An antibody approaching this site on a PDZ domain-containing protein from Bilateria faces a mixed surface. Acidic and basic side chains lie side by side among amides, hydroxyls and scattered nonpolar groups, so the binder has to satisfy polar atoms across helix, strand and loop as it displaces their water.

Target sequence: MTAPLLGGFGFNVKGQVSEGGQLRSLNGQLYAPLQHVSAVLPDGAAERANLRRGDRILQVNGVNVEGATHRHVVDLIKHGGDRLTMIVISVEDSEVDNSNYTSCQISCPP

Starting antibody Fv: VH: QVQLQESGPGLVKPSETLSLTCTVSGFSVSRNHWHWVRQAPGKGLEWLGVIYRSGSTKYNTPFTSRLTISVDTSKNQFSLKLSSVTAADTAVYYCARQLGSVLGHWGQGTLVTVSS VL: EIVLTQSPDFQSVTPKEKVTITCRASQSLVQALHWYQQKPDQSPKLLIKHATELQSGIPSRFSGSGSGTDFTLTINSLEAEDAATYYCQQFVNGRFTFGQGTKLEIK

The predicted pose of the binder on its target:
């Protein structure tokens, strides 16, 4: 079974189809529902930017995506061409300073 | 608490190989991307390269022929070897842990002097 | 290749003054520009992520602004302990790039 990967970036996204939704707590902060990273290709561009499975997507290319539909987030990622800047919230690997935010800058090779 | 500590000889002769080790505590070296950065006296930060959790490496262009970064998972360490050193390689060498697109944890740095 | 150019290279400042340091990128980074502080004889320390996000434990007198190609680090009321060298940093296509640094000295 293969899941589609978003362009050459080497990750996939899952989340709600509808817009909005109940606020949820994540790392002690409240957010509308967030799309999440469902798969990361080993040694791909996303992994090298330290994107991890389970990361919640807060911002895509400067656009806040709290409560956004899956289609909207995917469209934003694809619209950016071969470069992608995301702000994500990682719960798995924030053990040192308990930061709620991790940046990922991802470029597709030409 | 993740901690990084550089170790290795402080003095290396010209034309020899500079060899440093970074010991990682509080996190598995196999689960992240690890960097070396250096700083010549009075100069700015210079990124040397990275070893990704996959085992692949990427080196800054001036160092591609001389630099090797490797991991020893049994000791929870990663290492730097820089061959054919000259006085221009005298610097403080830092190891660092990648957090997203930043270097969030740094070792304290170790001075390596290249001198006859 | 993205080049980061900081200004000024050096600045001698008096405590309590407002200090502004700039970083210009040769290509747009959107908001993916980060700031580090390095005090004498210490390792660099991350101050700000994503142009504006102040890191835990960093005093509120520090702030960041900008997007695209022009970014600013501001210290609103300089303290003596802020004498350090400041670096901007970016990450694109697997490579880390630092600006050349801005050294602040206290008069």
């Amino acid at each position: 079974m293969t899941a589609p990967l978003l362009g050459g970036f080497g990750f996939n996204v899952k989340g709600q189809v509808s817009e909005g939704g109940q606020l949820r707590s994540l790392n002690g902060q409240l957010y509308a529902p967030l799309q999440h990273v469902s798969a990361v290709l080993p040694d791909g561009a996303a992994e090298r930017a330290n994107l991890r499975r389970g990361d919640r997507i807060l911002q895509v290319n400067g656009v806040n995506v709290e409560g956004a539909t899956h289609r909207h987030v995917v469209d934003l990622i694809k619209h950016g061409g071969d470069r992608l800047t995301m702000i994500v919230i990682s719960v798995e690997d924030s053990e040192v300073d308990n930061s709620n935010y991790t940046s990922c800058q991802i470029s597709c090779p030409p | 608490q993740v901690q990084l500590q550089e170790s290795g000889p402080g003095l290396v002769k010209p034309s020899e190989t500079l060899s440093l080790t970074c010991t990682v505590s509080g996190f598995s070296v196999s689960r992240n991307h690890w960097h070396w950065v250096r700083q010549a006296p009075g100069k700015g930060l210079e990124w040397l390269g990275v070893i990704y959790r996959s085992g692949s490496t990427k080196y800054n262009t001036p160092f591609t022929s001389r630099l090797t970064i490797s991991v020893d998972t049994s000791k929870n360490q990663f290492s730097l070897k820089l061959s054919s050193v000259t006085a221009a390689d005298t610097a403080v060498y830092y190891c660092a842990r990648q957090l997203g697109s930043v270097l969030g944890h740094w070792g304290q740095g170790t001075l390596v002097t290249v001198s006859s | 290749e993205i080049v980061l150019t900081q200004s000024p290279d050096f600045q001698s400042v008096t405590p309590k003054e407002k200090v502004t340091i700039t970083c210009r990128a040769s290509q747009s980074l959107v908001q993916a520009l980060h700031w580090y502080q390095q005090k004498p004889d210490q390792s660099p320390k991350l101050l700000i992520k994503h142009a504006t996000e102040l890191q835990s434990g960093i005093p509120s007198r520090f702030s960041g602004s900008g997007s695209g190609t022009d970014f600013t680090l501001t210290i609103n009321s300089l303290e003596a302990e802020d004498a350090a060298t400041y670096y901007c940093q970016q990450f694109v296509n697997g490579r880390f790039t630092f600006g050349q640094g801005t050294k602040l000295e206290i008069k």

Binder residues carry HC or LC for the heavy or light chain, and all others belong to the target. Numbering is sequential along each chain and follows no antibody scheme. The structures and binding effects are computed estimates that await experimental confirmation. Each step edits the running best, initially the starting Fv, and is ranked against it.

HC Tyr52Arg, in CDR-H2, is predicted to impair binding severely. The tyrosine rests against target Arg48, whereas the variant cannot be placed reliably on the target. Setting one positive charge beside another is a plausible cause. The tyrosine stays.

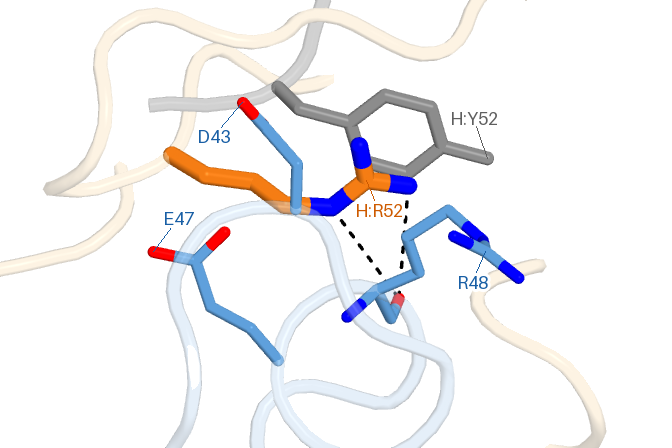
HC Tyr52Arg near target Asp43, Glu47 and Arg48, with the old side chain gray, the new one orange and target residues blue. In every panel, a dashed line is a polar contact in that particular model; a bond that most other predictions lack is treated as absent in the text.

Next is HC Asn32Pro, in CDR-H1; relative to the running best, predicted binding deteriorates sharply. The asparagine hydrogen-bonds to target Asn50, and no dependable complex emerges with proline. Proline cannot supply that bond and may also distort the loop, so the edit is dropped.

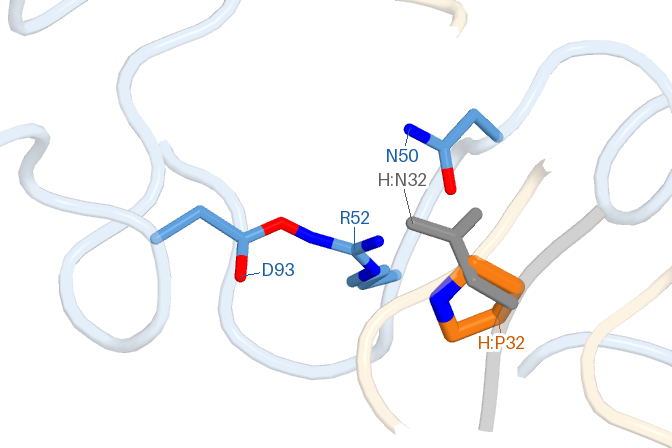
HC Asn32Pro with target Asn50, Arg52 and Asp93.

Per the model, HC Gly100Lys with LC Ala32Val probably enhances recognition of the target. In CDR-H3, the glycine only grazes the surface. The lysine forms a salt bridge with target Asp55, hydrogen-bonds to the Asn50 backbone and lies against Asn50, Thr102 and Cys104, as suits a long hydrocarbon chain with a charged tip. In CDR-L1, valine meets target Gln105 as alanine does. A salt bridge and two hydrogen bonds are lost elsewhere. This step alone cannot divide the credit, and both edits enter the running best.

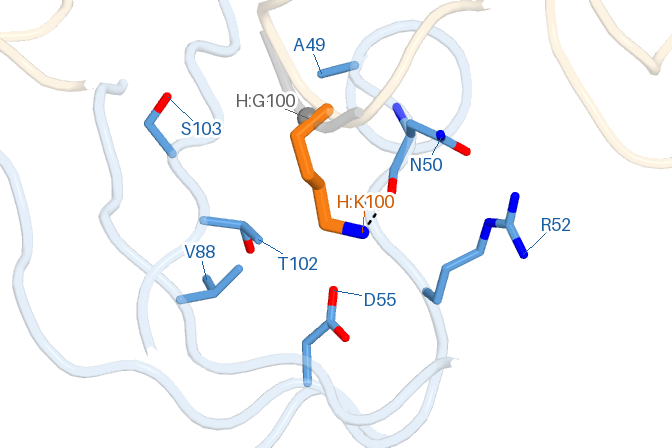
HC Gly100Lys among target Asn50, Arg52, Asp55, Val88 and Thr102.

Together, HC Arg31Tyr, HC Ser56Arg and HC Arg97Glu are expected to weaken binding greatly. Beforehand, the HC Arg31 backbone bonds to target Arg52, HC Ser56 bonds to Asp43, and HC Arg97 leans on Ser94. With all three heavy-chain CDRs altered and no trustworthy structure for the variant, the cause cannot be assigned. None is kept.

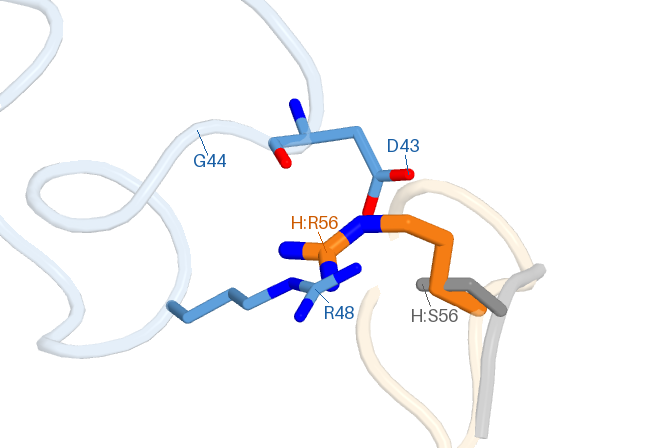
HC Ser56Arg, overlaid on the earlier design's pose, with target Asp43, Gly44 and Arg48.

The next step combines HC Ser101Leu, LC Val32His and LC Asn93Leu; modelled binding falls far below the running best. In CDR-H3, a hydrogen bond to the target Ser103 backbone gives way to leucine packing against Ala49 and Gln105. LC His32 still meets Gln105, and LC position 93, in CDR-L3, remains marginal. The binder also shifts, and HC Ser54 loses its packing with Asp43. Added bulk may displace the Fv, though no edit is isolated. All three are discarded.

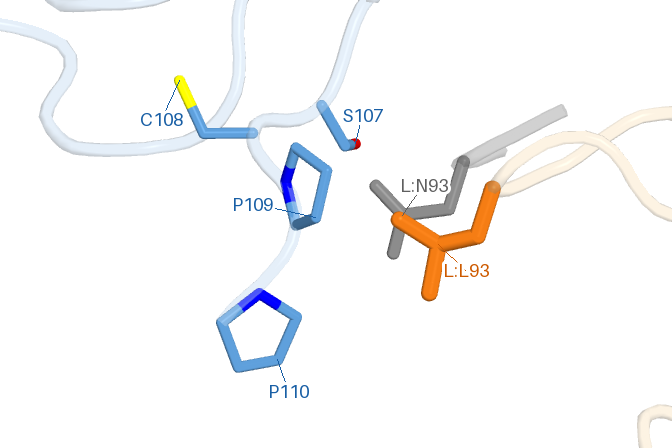
LC Asn93Leu with target Ser107, Cys108, Pro109 and Pro110.

Per the model, LC Val32Ala probably improves recognition. Both side chains touch target Gln105, but with alanine restored, HC Lys100 reaches Val88, LC Gln27 bonds to Arg83 and LC His50 meets Ile87. The smaller residue may let its neighbors settle closer. This becomes the running best, and since it differs from the start only by HC Gly100Lys, the lysine accounts for the gain so far.

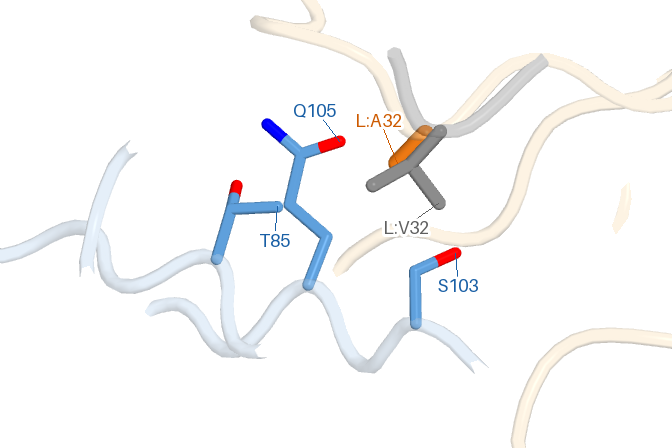
LC Val32Ala with target Thr85, Ser103 and Gln105.

HC Lys100Pro, LC Leu29Val and LC Asn93Asp are together predicted to impair binding heavily. The two original LC residues only brush the target, while the lysine bonds to Asp55, Ser90 and the Asn50 backbone. The variant's placement is uncertain. Losing the lysine's network is the likeliest explanation, although the edits are not separated, and the running best stands.

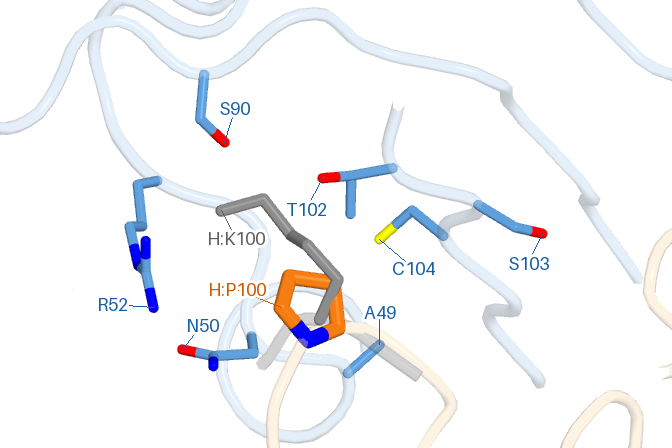
HC Lys100Pro with target Asn50, Ser90, Thr102 and Cys104.

For HC Asn32Trp with HC His33Lys, computed binding deteriorates greatly against the running best. In CDR-H1, the asparagine bonds to target Asn50, while the histidine bonds to the Glu47 backbone and fits against Glu47, Arg48 and Asn50. The variant yields no convincing complex, perhaps because a bulky indole and a flexible cation cannot reproduce this compact polar fit. Neither is retained.

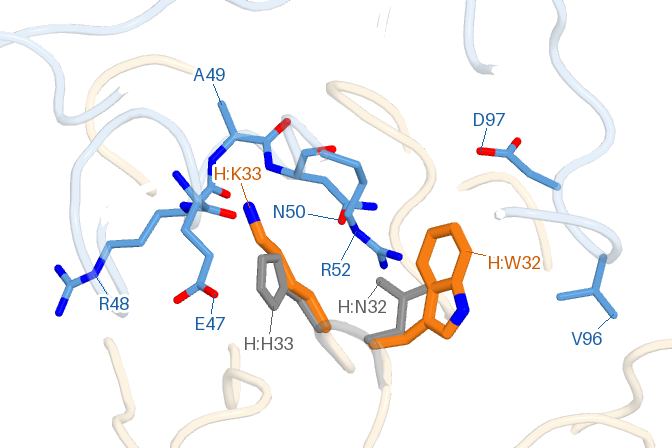
HC Asn32Trp and HC His33Lys, overlaid on the earlier design's pose, with target Glu47, Arg48, Asn50 and Arg52.

In the model, HC Tyr52Ser probably impairs recognition. Serine gives up the packing against target Arg48 and only skims Asp43, and HC Ser54 loses its packing there. New hydrogen bonds from HC Arg53 and a salt bridge from HC Arg97 to Asp93 do not compensate. Since a neutral replacement also fares worse, the aromatic face itself seems useful. The tyrosine remains.

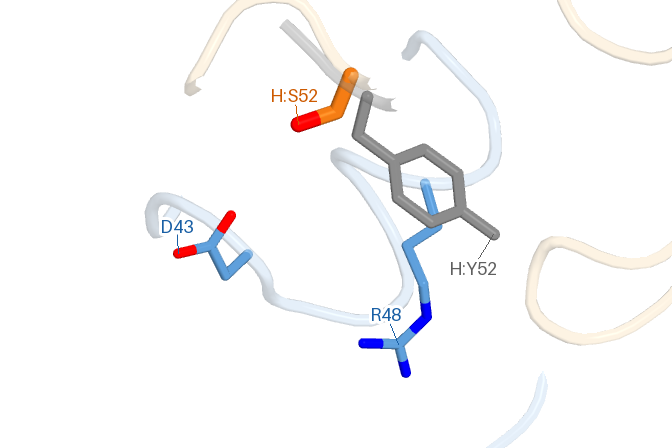
HC Tyr52Ser with target Asp43 and Arg48.

Next come HC Phe27Tyr and HC Tyr52Arg; relative to the running best, predicted binding declines. In CDR-H1, the phenylalanine has no steady contact, whereas HC Tyr27 hydrogen-bonds to target Arg52 and Asp93. HC Arg52 still lies against target Arg48 but brings like charges together, and HC His33 loses its packing with Glu47. Repulsion and the missing ring may outweigh the added bonds. The pair is set aside.

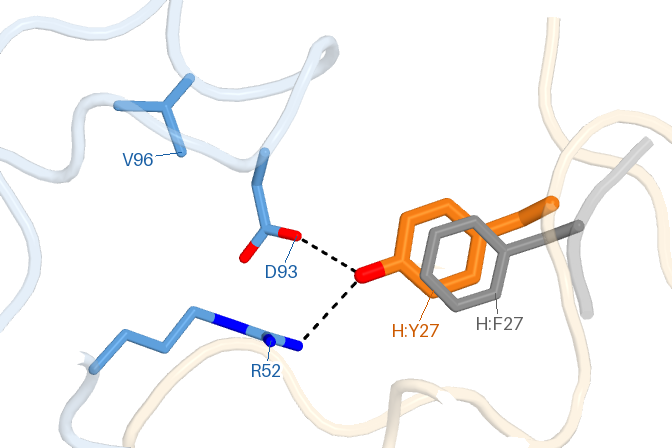
HC Phe27Tyr with target Arg52, Asp93 and Val96.

Per the model, HC Arg97Val, LC Glu53Val and LC Phe91Val together probably enhance recognition. Two charged residues that scarcely reach the target become nonpolar contacts: HC Val97 in CDR-H3 sits against Val96, and LC Val53 in CDR-L2 against Tyr101. HC Leu99 also gains contact with Val96. In CDR-L3, however, LC Val91 gives up the phenylalanine's packing against Ala49 and only grazes Gln105. Better hydrophobic matching along the target loop may explain the gain, but the credit belongs to the set. All three join the running best.

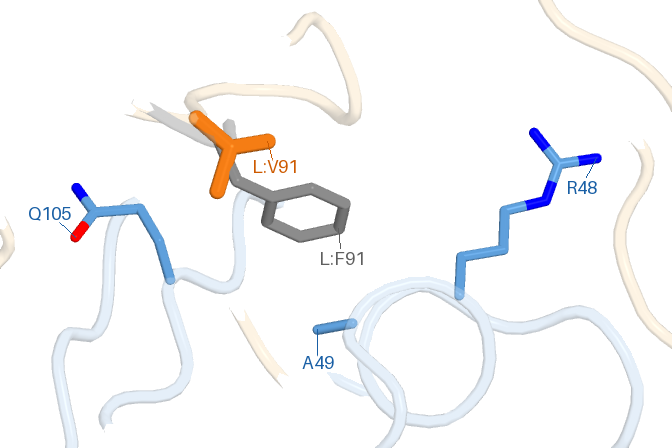
LC Phe91Val with target Arg48, Ala49 and Gln105.

LC Asn93Asp probably makes little difference to predicted binding. Both residues rest against target Ser107, with a few contacts rearranged elsewhere. Their similar shapes may matter more here than charge. The running best keeps asparagine.

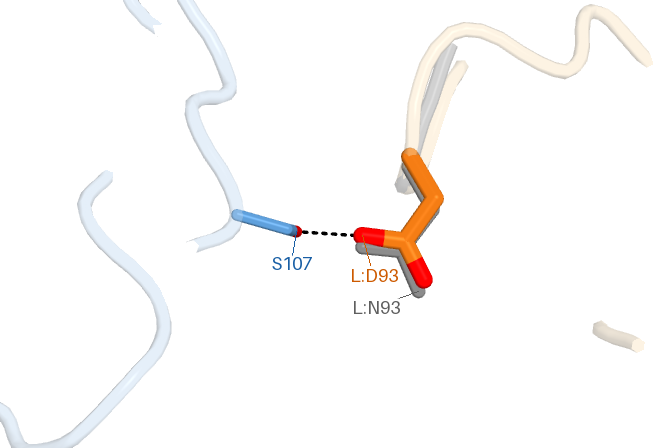
LC Asn93Asp with target Ser107.

With HC His33Arg, HC His105Asn and LC Lys49Leu, modelled binding drops far below the running best. HC His33 fits against target Glu47, Arg48 and Asn50, framework LC Lys49 bonds to Ser99 and the Tyr101 backbone, and HC His105 is peripheral. No reliable structure results. Arginine may be too long for the histidine's place, and leucine cannot make the lysine's bonds, but their shares are unknown. None carries forward.

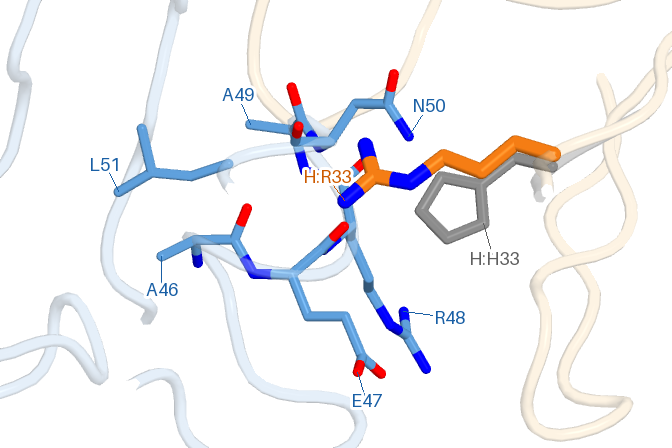
HC His33Arg, overlaid on the earlier design's pose, with target Glu47, Arg48, Ala49 and Asn50.

Per the model, HC Phe27Asp with HC Lys100Gln probably impairs recognition severely. The phenylalanine now covers target Glu95 and Val96, while aspartate hardly reaches Glu95. Glutamine keeps the Ser90 bond and Thr102 contact but loses the Asp55 salt bridge and the bonds to Asn50, which HC Asn32 also releases. An acid facing an acidic loop and a missing positive charge could both contribute. Both edits are dropped.

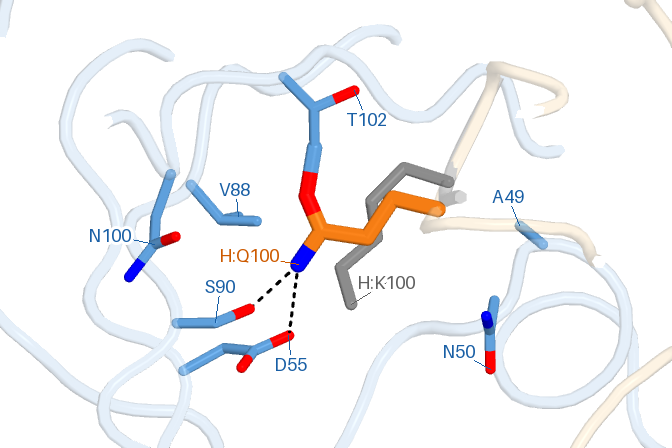
HC Lys100Gln with target Asn50, Asp55, Val88, Ser90 and Thr102.

HC Asn32Pro with HC Arg53Lys is predicted to weaken binding greatly. The asparagine bonds to target Asn50 and the CDR-H2 arginine lies against Glu47, but the variant has no well-defined placement. Proline alone is already damaging in the starting Fv, so it may suffice as an explanation, leaving the lysine's effect unknown. The running best is unchanged.

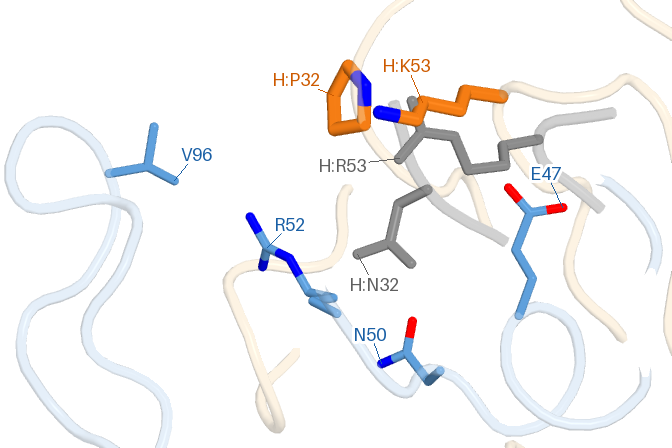
HC Asn32Pro and HC Arg53Lys with target Glu47, Asn50, Arg52 and Val96.

The best design overall carries HC Arg97Val, HC Gly100Lys, LC Glu53Val and LC Phe91Val. Its predicted binding ranks far above the start, and its interface is modelled with confidence.

Final sequence: VH: QVQLQESGPGLVKPSETLSLTCTVSGFSVSRNHWHWVRQAPGKGLEWLGVIYRSGSTKYNTPFTSRLTISVDTSKNQFSLKLSSVTAADTAVYYCAVQLKSVLGHWGQGTLVTVSS VL: EIVLTQSPDFQSVTPKEKVTITCRASQSLVQALHWYQQKPDQSPKLLIKHATVLQSGIPSRFSGSGSGTDFTLTINSLEAEDAATYYCQQVVNGRFTFGQGTKLEIK

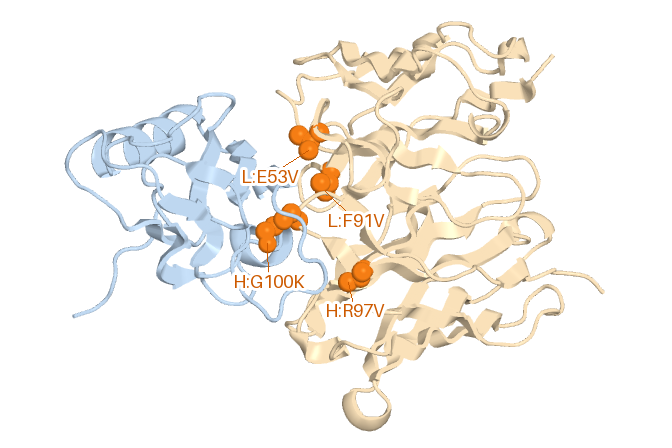
The whole final complex, with the target pale blue, the binder pale orange and side chains that differ from the start as orange spheres.

For this target, the predictions favor lysine at HC 100, reaching Asp55, Ser90 and the Asn50 backbone. They favor keeping compact polar HC Asn32 and HC His33 around target Glu47 and Asn50, and an aromatic ring at HC 52 against Arg48. Grouped edits support valines at HC 97 and LC 53, facing target Val96 and Tyr101, together with LC Val91, and more tentatively the hydrogen bonds of HC Ser101 and LC Lys49. LC 32 does best small, while LC 93 accepts asparagine or aspartate. The predictions argue against proline at HC 32, arginine or serine at HC 52, and combinations that remove HC His33 or HC Lys100.